Biochemist: The target is a putative pterin-4-alpha-carbinolamine dehydratase from Verrucomicrobiota: MTTPLDSETIANALETLNGWDHRENKLSRQYVFDSFSAAIGCIVQMAFACEQANHHPEIYQVYNRLKIDLTTHDAGCQVTQKDLDLARAIEAVAQKQATA

The starting design is an 81-residue minibinder: MSKAKILKIIAKFLWKAVKQAKEKGLNLEDVLEEVYEEVKSQIKESPQLSKKERKEYVKALRELFEALAKENNLKIKFDWD

The predicted pose of the binder on its target:
């Protein structure tokens, strides 16, 4: 059962997720990479993490930049623990590769 | 998500990368070779995949890149390793 988190819980969690924001009922993060290939490679690693979690972000890619948005549709398009958990997994993959 | 879904995601962003490379006037052969090697490396390093799965993904990746190279009239050979 997926339960929306309150704003205080989300804010506390984001203190250890530098670069992630909570706005418009989603968690959002932008990454910059050194190249097209680095951005695409990171998307591949994110896809494996998403498959393992059975949860998926919206990914927007332009050149060497990615924007990641996370929300839980089953919870009325609100942020849940699934979103926080996946954000942590994405950050772990992306921070090894991104320049910003 | 199934293996087919992951490959569809790779294909989506790969075709997008080609379009973006053309818009910037980049050498498409160089871009494809670089992206292929990066994605292959990411598959080989993924802890979520067994050794057999890694080989299956690399085979599918090569076929995908060969198709994309053909679509763009490029003569590129992509290594399995």
């Amino acid at each position: 059962m997926t339960t929306p988190l309150d704003s205080e819980t989300i804010a506390n969690a984001l203190e250890t997720l530098n670069g992630w924001d909570h706005r418009e009922n989603k968690l959002s993060r932008q990454y910059v990479f050194d190249s097209f290939s680095a951005a695409i490679g990171c998307i591949v690693q994110m896809a494996f993490a998403c498959e393992q979690a059975n949860h998926h972000p919206e990914i927007y890619q332009v050149y060497n930049r990615l924007k990641i948005d996370l929300t839980t549709h089953d919870a009325g398009c609100q942020v849940t623990q699934k979103d926080l958990d996946l954000a942590r997994a994405i950050e772990a993959v992306a921070q090894k590769q991104a320049t910003a | 998500m199934s293996k087919a879904k992951i490959l569809k995601i790779i294909a989506k962003f790969l075709w997008k990368a080609v379009k973006q490379a053309k818009e910037k006037g980049l050498n498409l052969e160089d871009v494809l070779e670089e992206v292929y090697e990066e994605v292959k490396s990411q598959i080989k390093e993924s802890p979520q995949l067994s050794k057999k799965e890694r080989k299956e993904y690399v085979k599918a990746l090569r076929e995908l890149f060969e198709a994309l190279a053909k679509e763009n009239n490029l003569k590129i050979k992509f290594d399995w390793d």

How does it sit?

Structural biologist: Its first two helices cover a largely hydrophobic target helix. Binder I6, I9, I10, F13 and A17 line up along target F48, A47, V44, I43 and I40, while binder Q20 hydrogen-bonds to target Q61 and Y63. The second helix contributes V35, E38, V39 and Q42, and binder S46, L49 and Y57 gather around target F48. All structures and outcomes here are computed, not measured, so real binding may differ.

Biochemist: What happens in the first trial, A21→D + E23→Q + L49→I?

Structural biologist: Originally, A21 grazes target F36, E23 hydrogen-bonds to target Y63, and L49 rests on target F48. The combination is predicted to be severely damaging, and the binder cannot be placed reliably. A carboxylate near target F36 may be costly, but the mutations aren't separated.

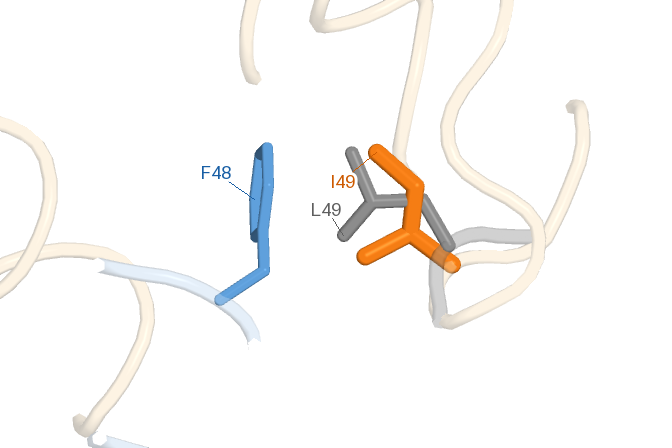
Binder L49→I is shown beside target F48, with the old side chain gray, the new one orange and the target blue. Throughout, dashed lines are the polar contacts of just the one model drawn; the text goes by what most predictions agree on, which may be fewer bonds.

Biochemist: And A17→V alone?

Structural biologist: A17, in the first helix, touches target I40. Valine is expected to enhance affinity, and this becomes the current lead. It reaches target F36 as well as I40, probably filling hydrophobic space, although binder K16 loses its bond to the target Q61 backbone.

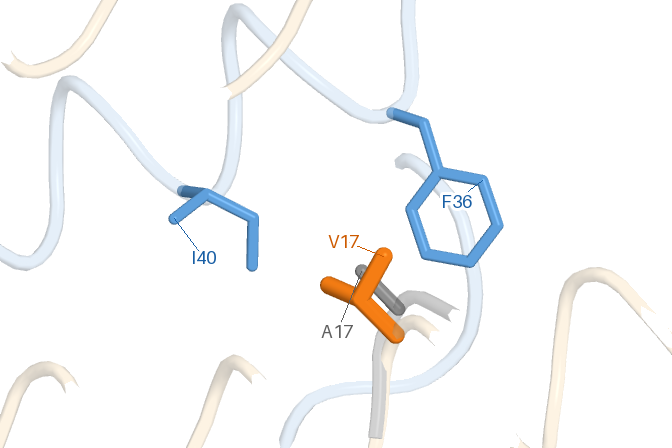
Binder A17→V appears with target F36 and I40.

Biochemist: What about K5→A + I6→A + F13→Y?

Structural biologist: K5 forms a salt bridge with target E51, I6 contacts target A47, F48 and E51, and F13 lies against target I43, I59 and Q61. This trial is expected to reduce affinity. Tyrosine adds a hydrogen bond to the target I59 backbone, but the alanines give up the salt bridge and some packing, which may outweigh it.

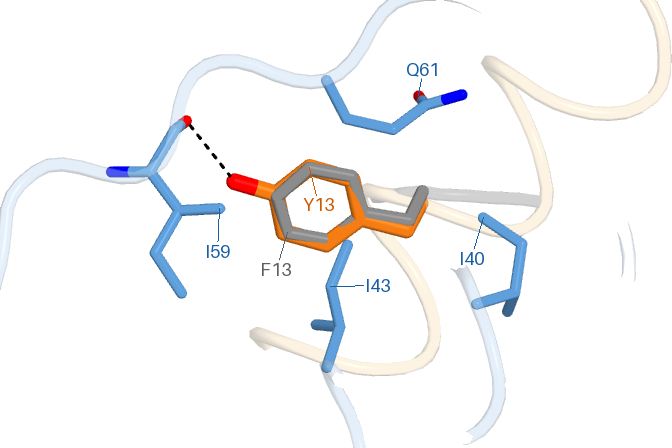
Binder F13→Y is drawn among target I40, I43, I59 and Q61.

Biochemist: How does K5→R + S46→E fare?

Structural biologist: K5 pairs with target E51, and loop residue S46 touches target F48. The pair is predicted to be advantageous and is carried forward. Both interactions persist, while binder Q48 gains a hydrogen bond to the target F48 backbone and binder Y57 regains contact with that residue. A better-seated loop could explain the gain.

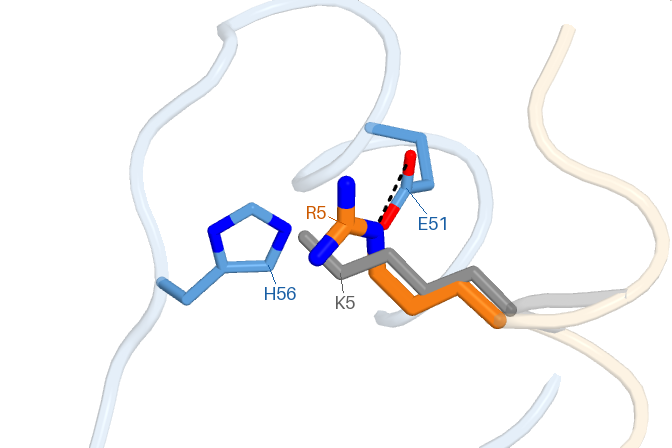
Binder K5→R is shown with target E51 and H56.

Biochemist: Next, S2→D + E34→D + Q42→V?

Structural biologist: S2 and E34 only brush target E51 and S37, respectively. Q42, in the second helix, contacts target G41 and hydrogen-bonds to target Q45. Together the mutations are expected to enhance affinity, so all three join the current lead. V42 trades the hydrogen bond for added packing on target V44, and binder I43 now meets target F48. That nonpolar fit plausibly outweighs placing D2 near the similarly charged target E51.

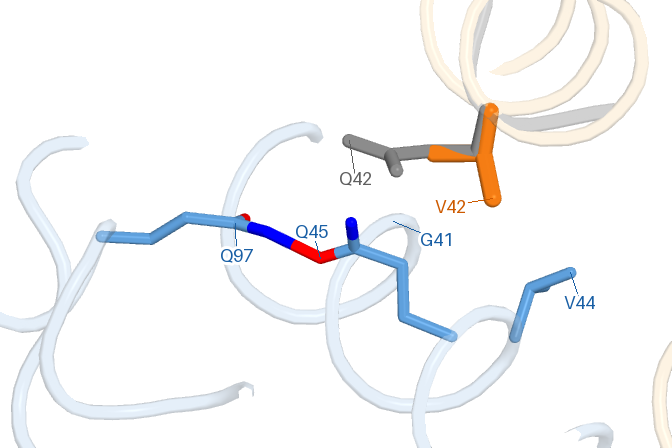
Binder Q42→V appears with target G41, V44, Q45 and Q97.

Biochemist: What does E38→A + E45→N + Q48→L do?

Structural biologist: E38 touches target S37, E45 has no lasting partner, and Q48 hydrogen-bonds to target Q52 and the F48 backbone. The set is predicted to be tolerated, without displacing the current lead. Binder A38 still meets target S37, and L48 lies against target F48 and Q52, perhaps compensating for the lost bonds.

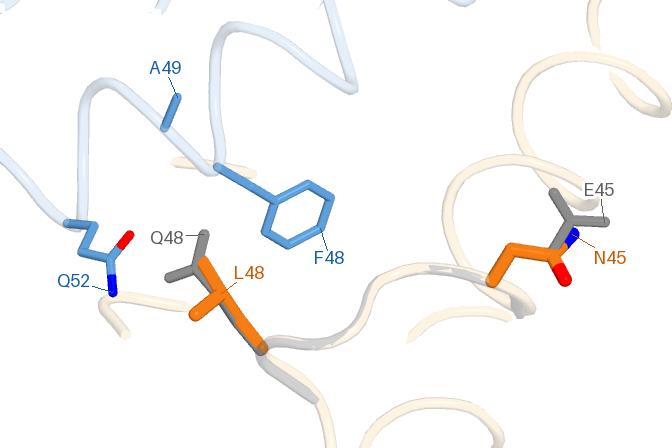
Binder Q48→L and E45→N are shown with target F48, A49 and Q52.

Biochemist: And Q20→M by itself?

Structural biologist: Q20 nestles against target F36, V62 and Y63, hydrogen-bonding to the target's Q61 side chain and Q61 and Y63 backbone. Methionine is predicted to be damaging. It keeps the packing but loses those bonds, suggesting that this site needs the amide's polar groups as well as its bulk.

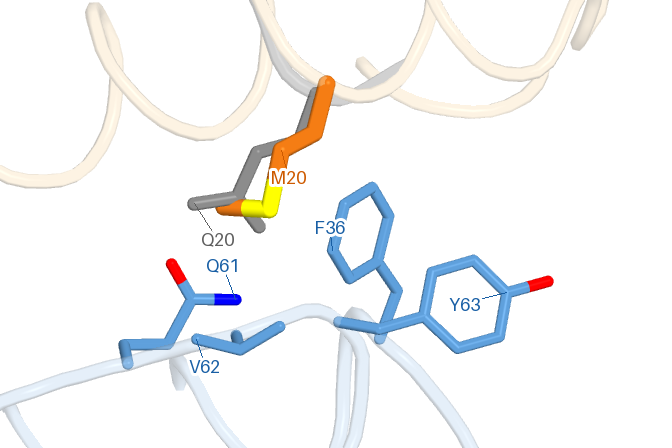
Binder Q20→M sits among target F36, Q61, V62 and Y63.

Biochemist: How about D34→E + V35→T + Q48→L?

Structural biologist: D34 skims target S37, V35 contacts target S37 and I40, and Q48 bonds to target F48 and Q52. Expected affinity is about unchanged, so the current lead stays. Threonine, shaped like valine, retains the target I40 contact, and leucine again seems to replace hydrogen bonding with packing.

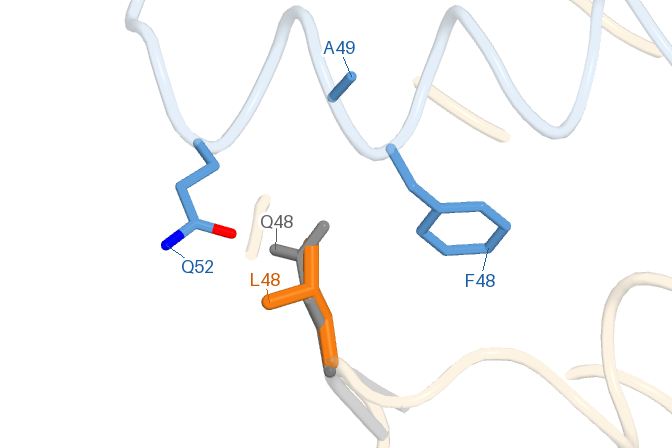
Binder Q48→L is drawn beside target F48, A49 and Q52.

Biochemist: What follows from M1→W + R5→H + E38→L?

Structural biologist: M1 rests on target F48 and E51, R5 forms the salt bridge to target E51, and E38 meets target S37. A large reduction in affinity is expected. W1 keeps the same partners and L38 extends to target A38 and G41, but H5 offers target E51 a hydrogen bond without the salt bridge. Losing that charge pair may matter, as may the loss of binder Q48's bond to the target backbone.

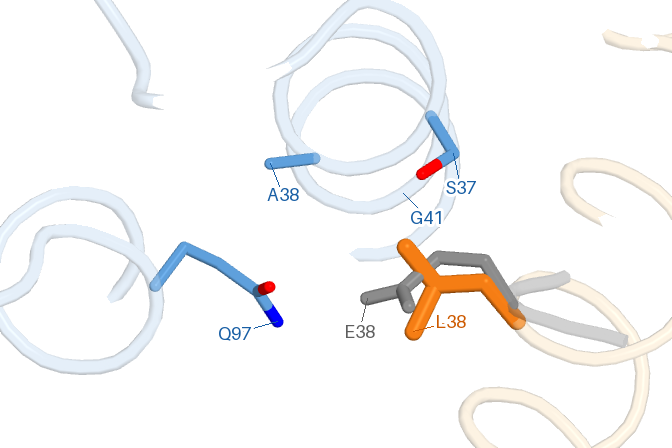
Binder E38→L appears with target S37, A38, G41 and Q97.

Biochemist: And K24→L + Q48→L?

Structural biologist: K24 leans on target Y63, while Q48 bonds to target F48 and Q52. This pair is predicted to be neutral and isn't kept. The leucines pack against those same partners, so target Y63 may simply need a hydrocarbon surface here.

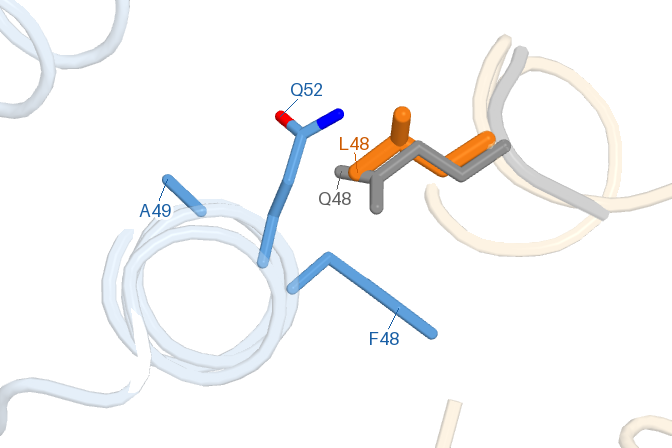
Binder Q48→L is pictured with target F48, A49 and Q52.

Biochemist: What about K16→I + E38→T?

Structural biologist: K16 hardly reaches target Q61, and E38 touches target S37. The trial is predicted to be damaging. The contacts scarcely change and don't explain it, though two additional beta-branched residues might destabilize the helices.

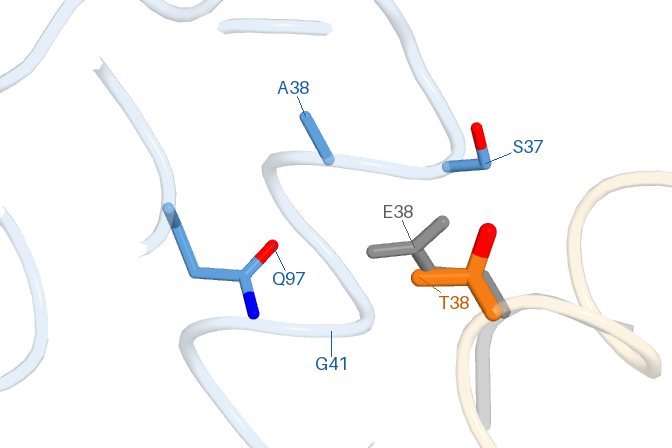
Binder E38→T is shown with target S37, A38, G41 and Q97.

Biochemist: How does D2→H + D34→H compare?

Structural biologist: D2 sits near the negative target E51, and D34 grazes target S37. Affinity is expected to hold steady, leaving the current lead in place. H2 now contacts target E51 and H34 remains peripheral, suggesting that the charge repulsion costs little.

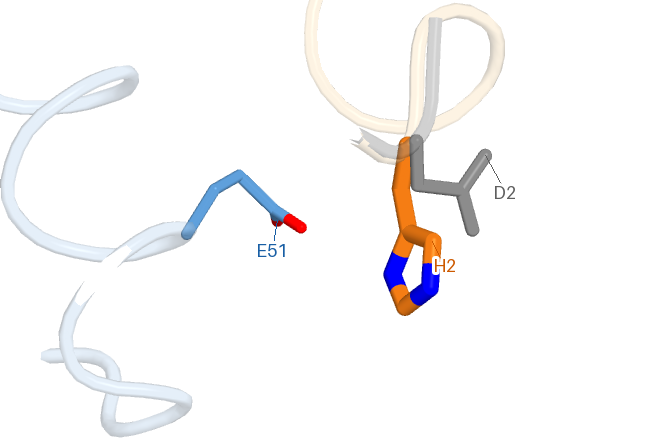
Binder D2→H appears beside target E51.

Biochemist: And V42→Y + E46→I + Y57→M?

Structural biologist: V42 covers target G41, V44 and Q45, while E46 and Y57 flank target F48. These mutations are expected to reduce affinity sharply. Y42 contacts target Q45 and F48, I46 stays on target F48, and M57 has no stable partner. Binder I43 and Q48 also lose contacts. The tyrosine may be too bulky for valine's place, though its effect isn't isolated.

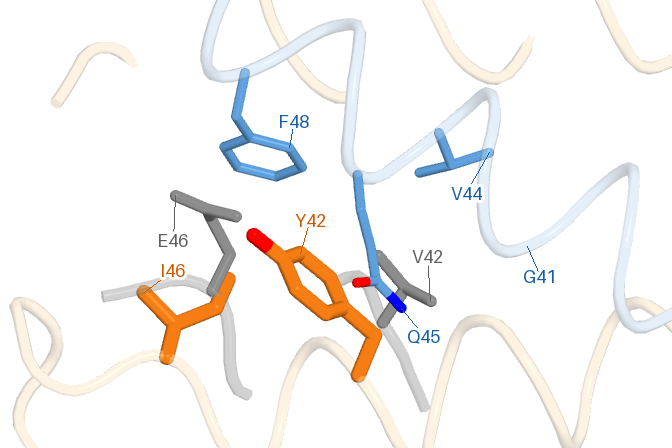
Binder V42→Y and E46→I are drawn with target G41, V44, Q45 and F48.

Biochemist: What does E33→K do?

Structural biologist: E33, in the second helix, makes no persistent target contact. The charge reversal is predicted to be tolerated but isn't adopted. Lysine finds no partner either, which probably explains the indifference.

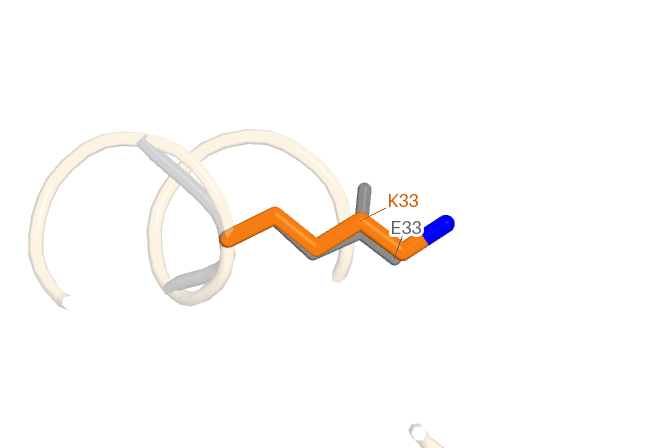
Binder E33→K is shown with no target residue near enough to draw.

Biochemist: Then Q20→L + E38→D + E46→K?

Structural biologist: Q20 bonds to target Q61 and Y63, E38 meets target S37, and E46 touches target F48. The prediction is that this is highly damaging. No trustworthy arrangement emerges, so the new contacts are unknown. Leucine cannot make glutamine's side-chain hydrogen bonds, echoing the methionine result, but the other mutations may contribute.

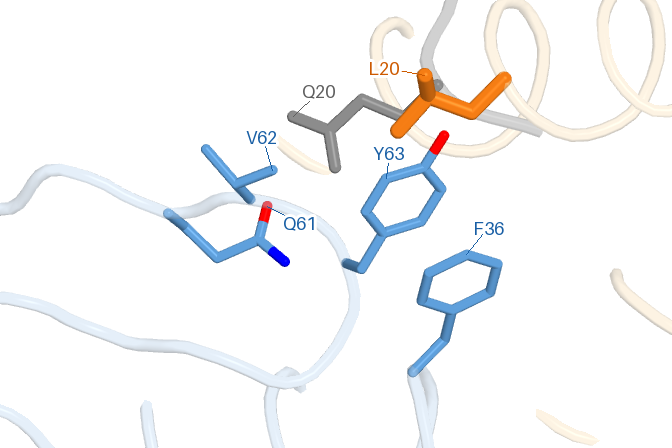
Binder Q20→L is pictured with target F36, Q61, V62 and Y63.

Biochemist: What of I6→Y + K24→V + Q48→D?

Structural biologist: I6 fits against target A47, F48 and E51, K24 lies on target Y63, and Q48 bonds to target F48 and Q52. Affinity is expected to be greatly reduced, and the binder's placement becomes uncertain. Crowding by tyrosine is one possible cause.

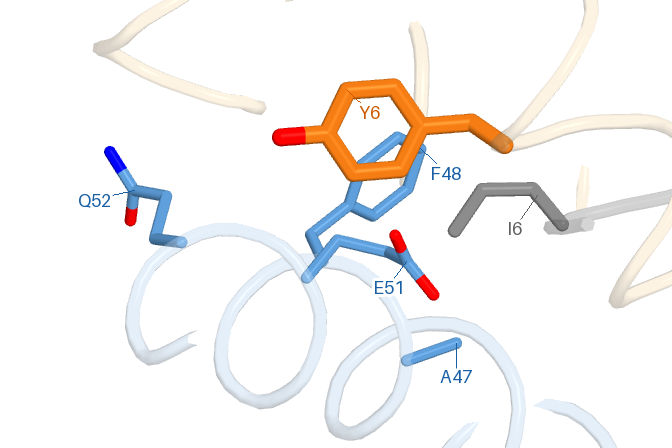
Binder I6→Y appears among target A47, F48, E51 and Q52.

Biochemist: How does K16→S + Q20→Y + K24→W turn out?

Structural biologist: K16 brushes target Q61, Q20 bonds to target Q61 and Y63, and K24 touches target Y63. The set is predicted to be damaging. S16 gains a hydrogen bond to target Q61 and W24 stays on target Y63, but Y20 lacks glutamine's bonds, again a likely cost. Binder V17 also loses target I40, and binder L26 loses target F36.

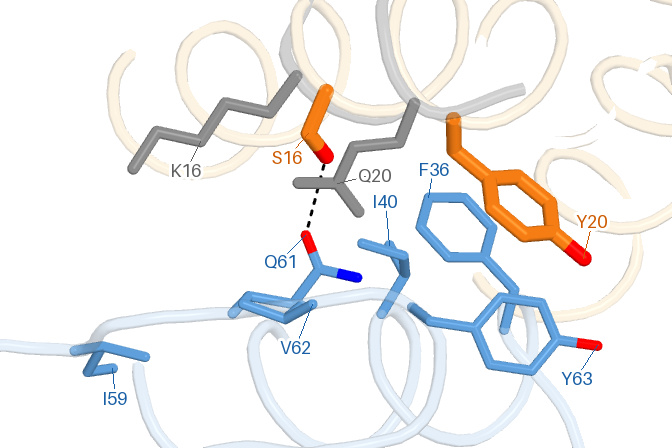
Binder Q20→Y and K16→S are shown with target F36, I40, I59, Q61, V62 and Y63.

Biochemist: And V17→S + V35→L?

Structural biologist: V17 contacts target F36 and I40, and V35 contacts target S37 and I40. The pair is predicted to be tolerated, and the current lead stands. Serine only skims valine's partners, while L35 keeps its position's contacts and binder K16 regains its bond to the target Q61 backbone. That bond or the larger leucine may offset the lost packing.

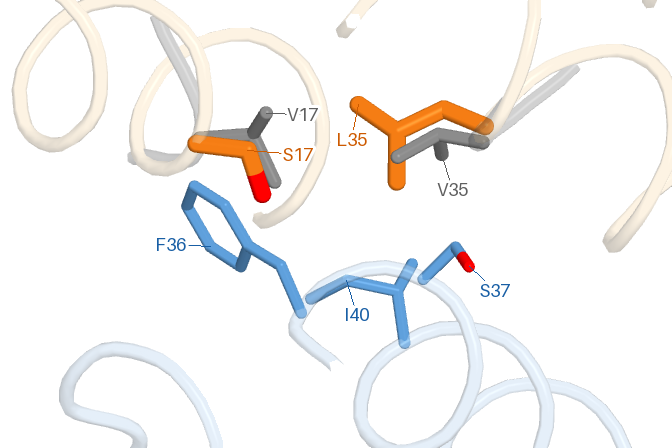
Binder V35→L and V17→S appear with target F36, S37 and I40.

Biochemist: Which design comes out best overall?

Structural biologist: The one carrying S2→D + K5→R + A17→V + E34→D + Q42→V + S46→E. Its interface is modelled with confidence, and it is predicted to be far better than the start: MDKARILKIIAKFLWKVVKQAKEKGLNLEDVLEDVYEEVKSVIKEEPQLSKKERKEYVKALRELFEALAKENNLKIKFDWD

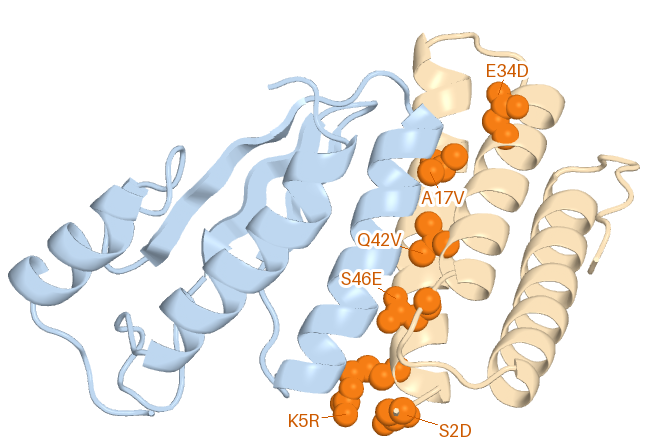
The whole final complex has the target in pale blue and the binder in pale orange, with side chains that differ from the start as orange spheres.

Biochemist: So what does this target want from a binder?

Structural biologist: The predictions favor a hydrophobic face with polar anchors at both ends. Binder I6, I9, I10, F13, V17, V35, V39 and V42 cover the target helix, while binder I43, E46, L49 and Y57 surround target F48. Compact nonpolar side chains suit binder positions 17 and 42, though only valine's advantage over alanine at 17 is isolated.

For the anchors, they favor glutamine at binder position 20, bonding to target Q61 and Y63, and probably a positive side chain at position 5, facing target E51. Binder position 48 accepts glutamine or leucine, and positions 2, 33, 34 and 45 appear permissive.

They argue against replacing binder Q20 with a hydrophobic or aromatic residue. Less certainly, because those mutations come in groups, they also disfavor removing the salt bridge, putting tyrosine at binder position 6 or 42, and placing an acid beside target F36.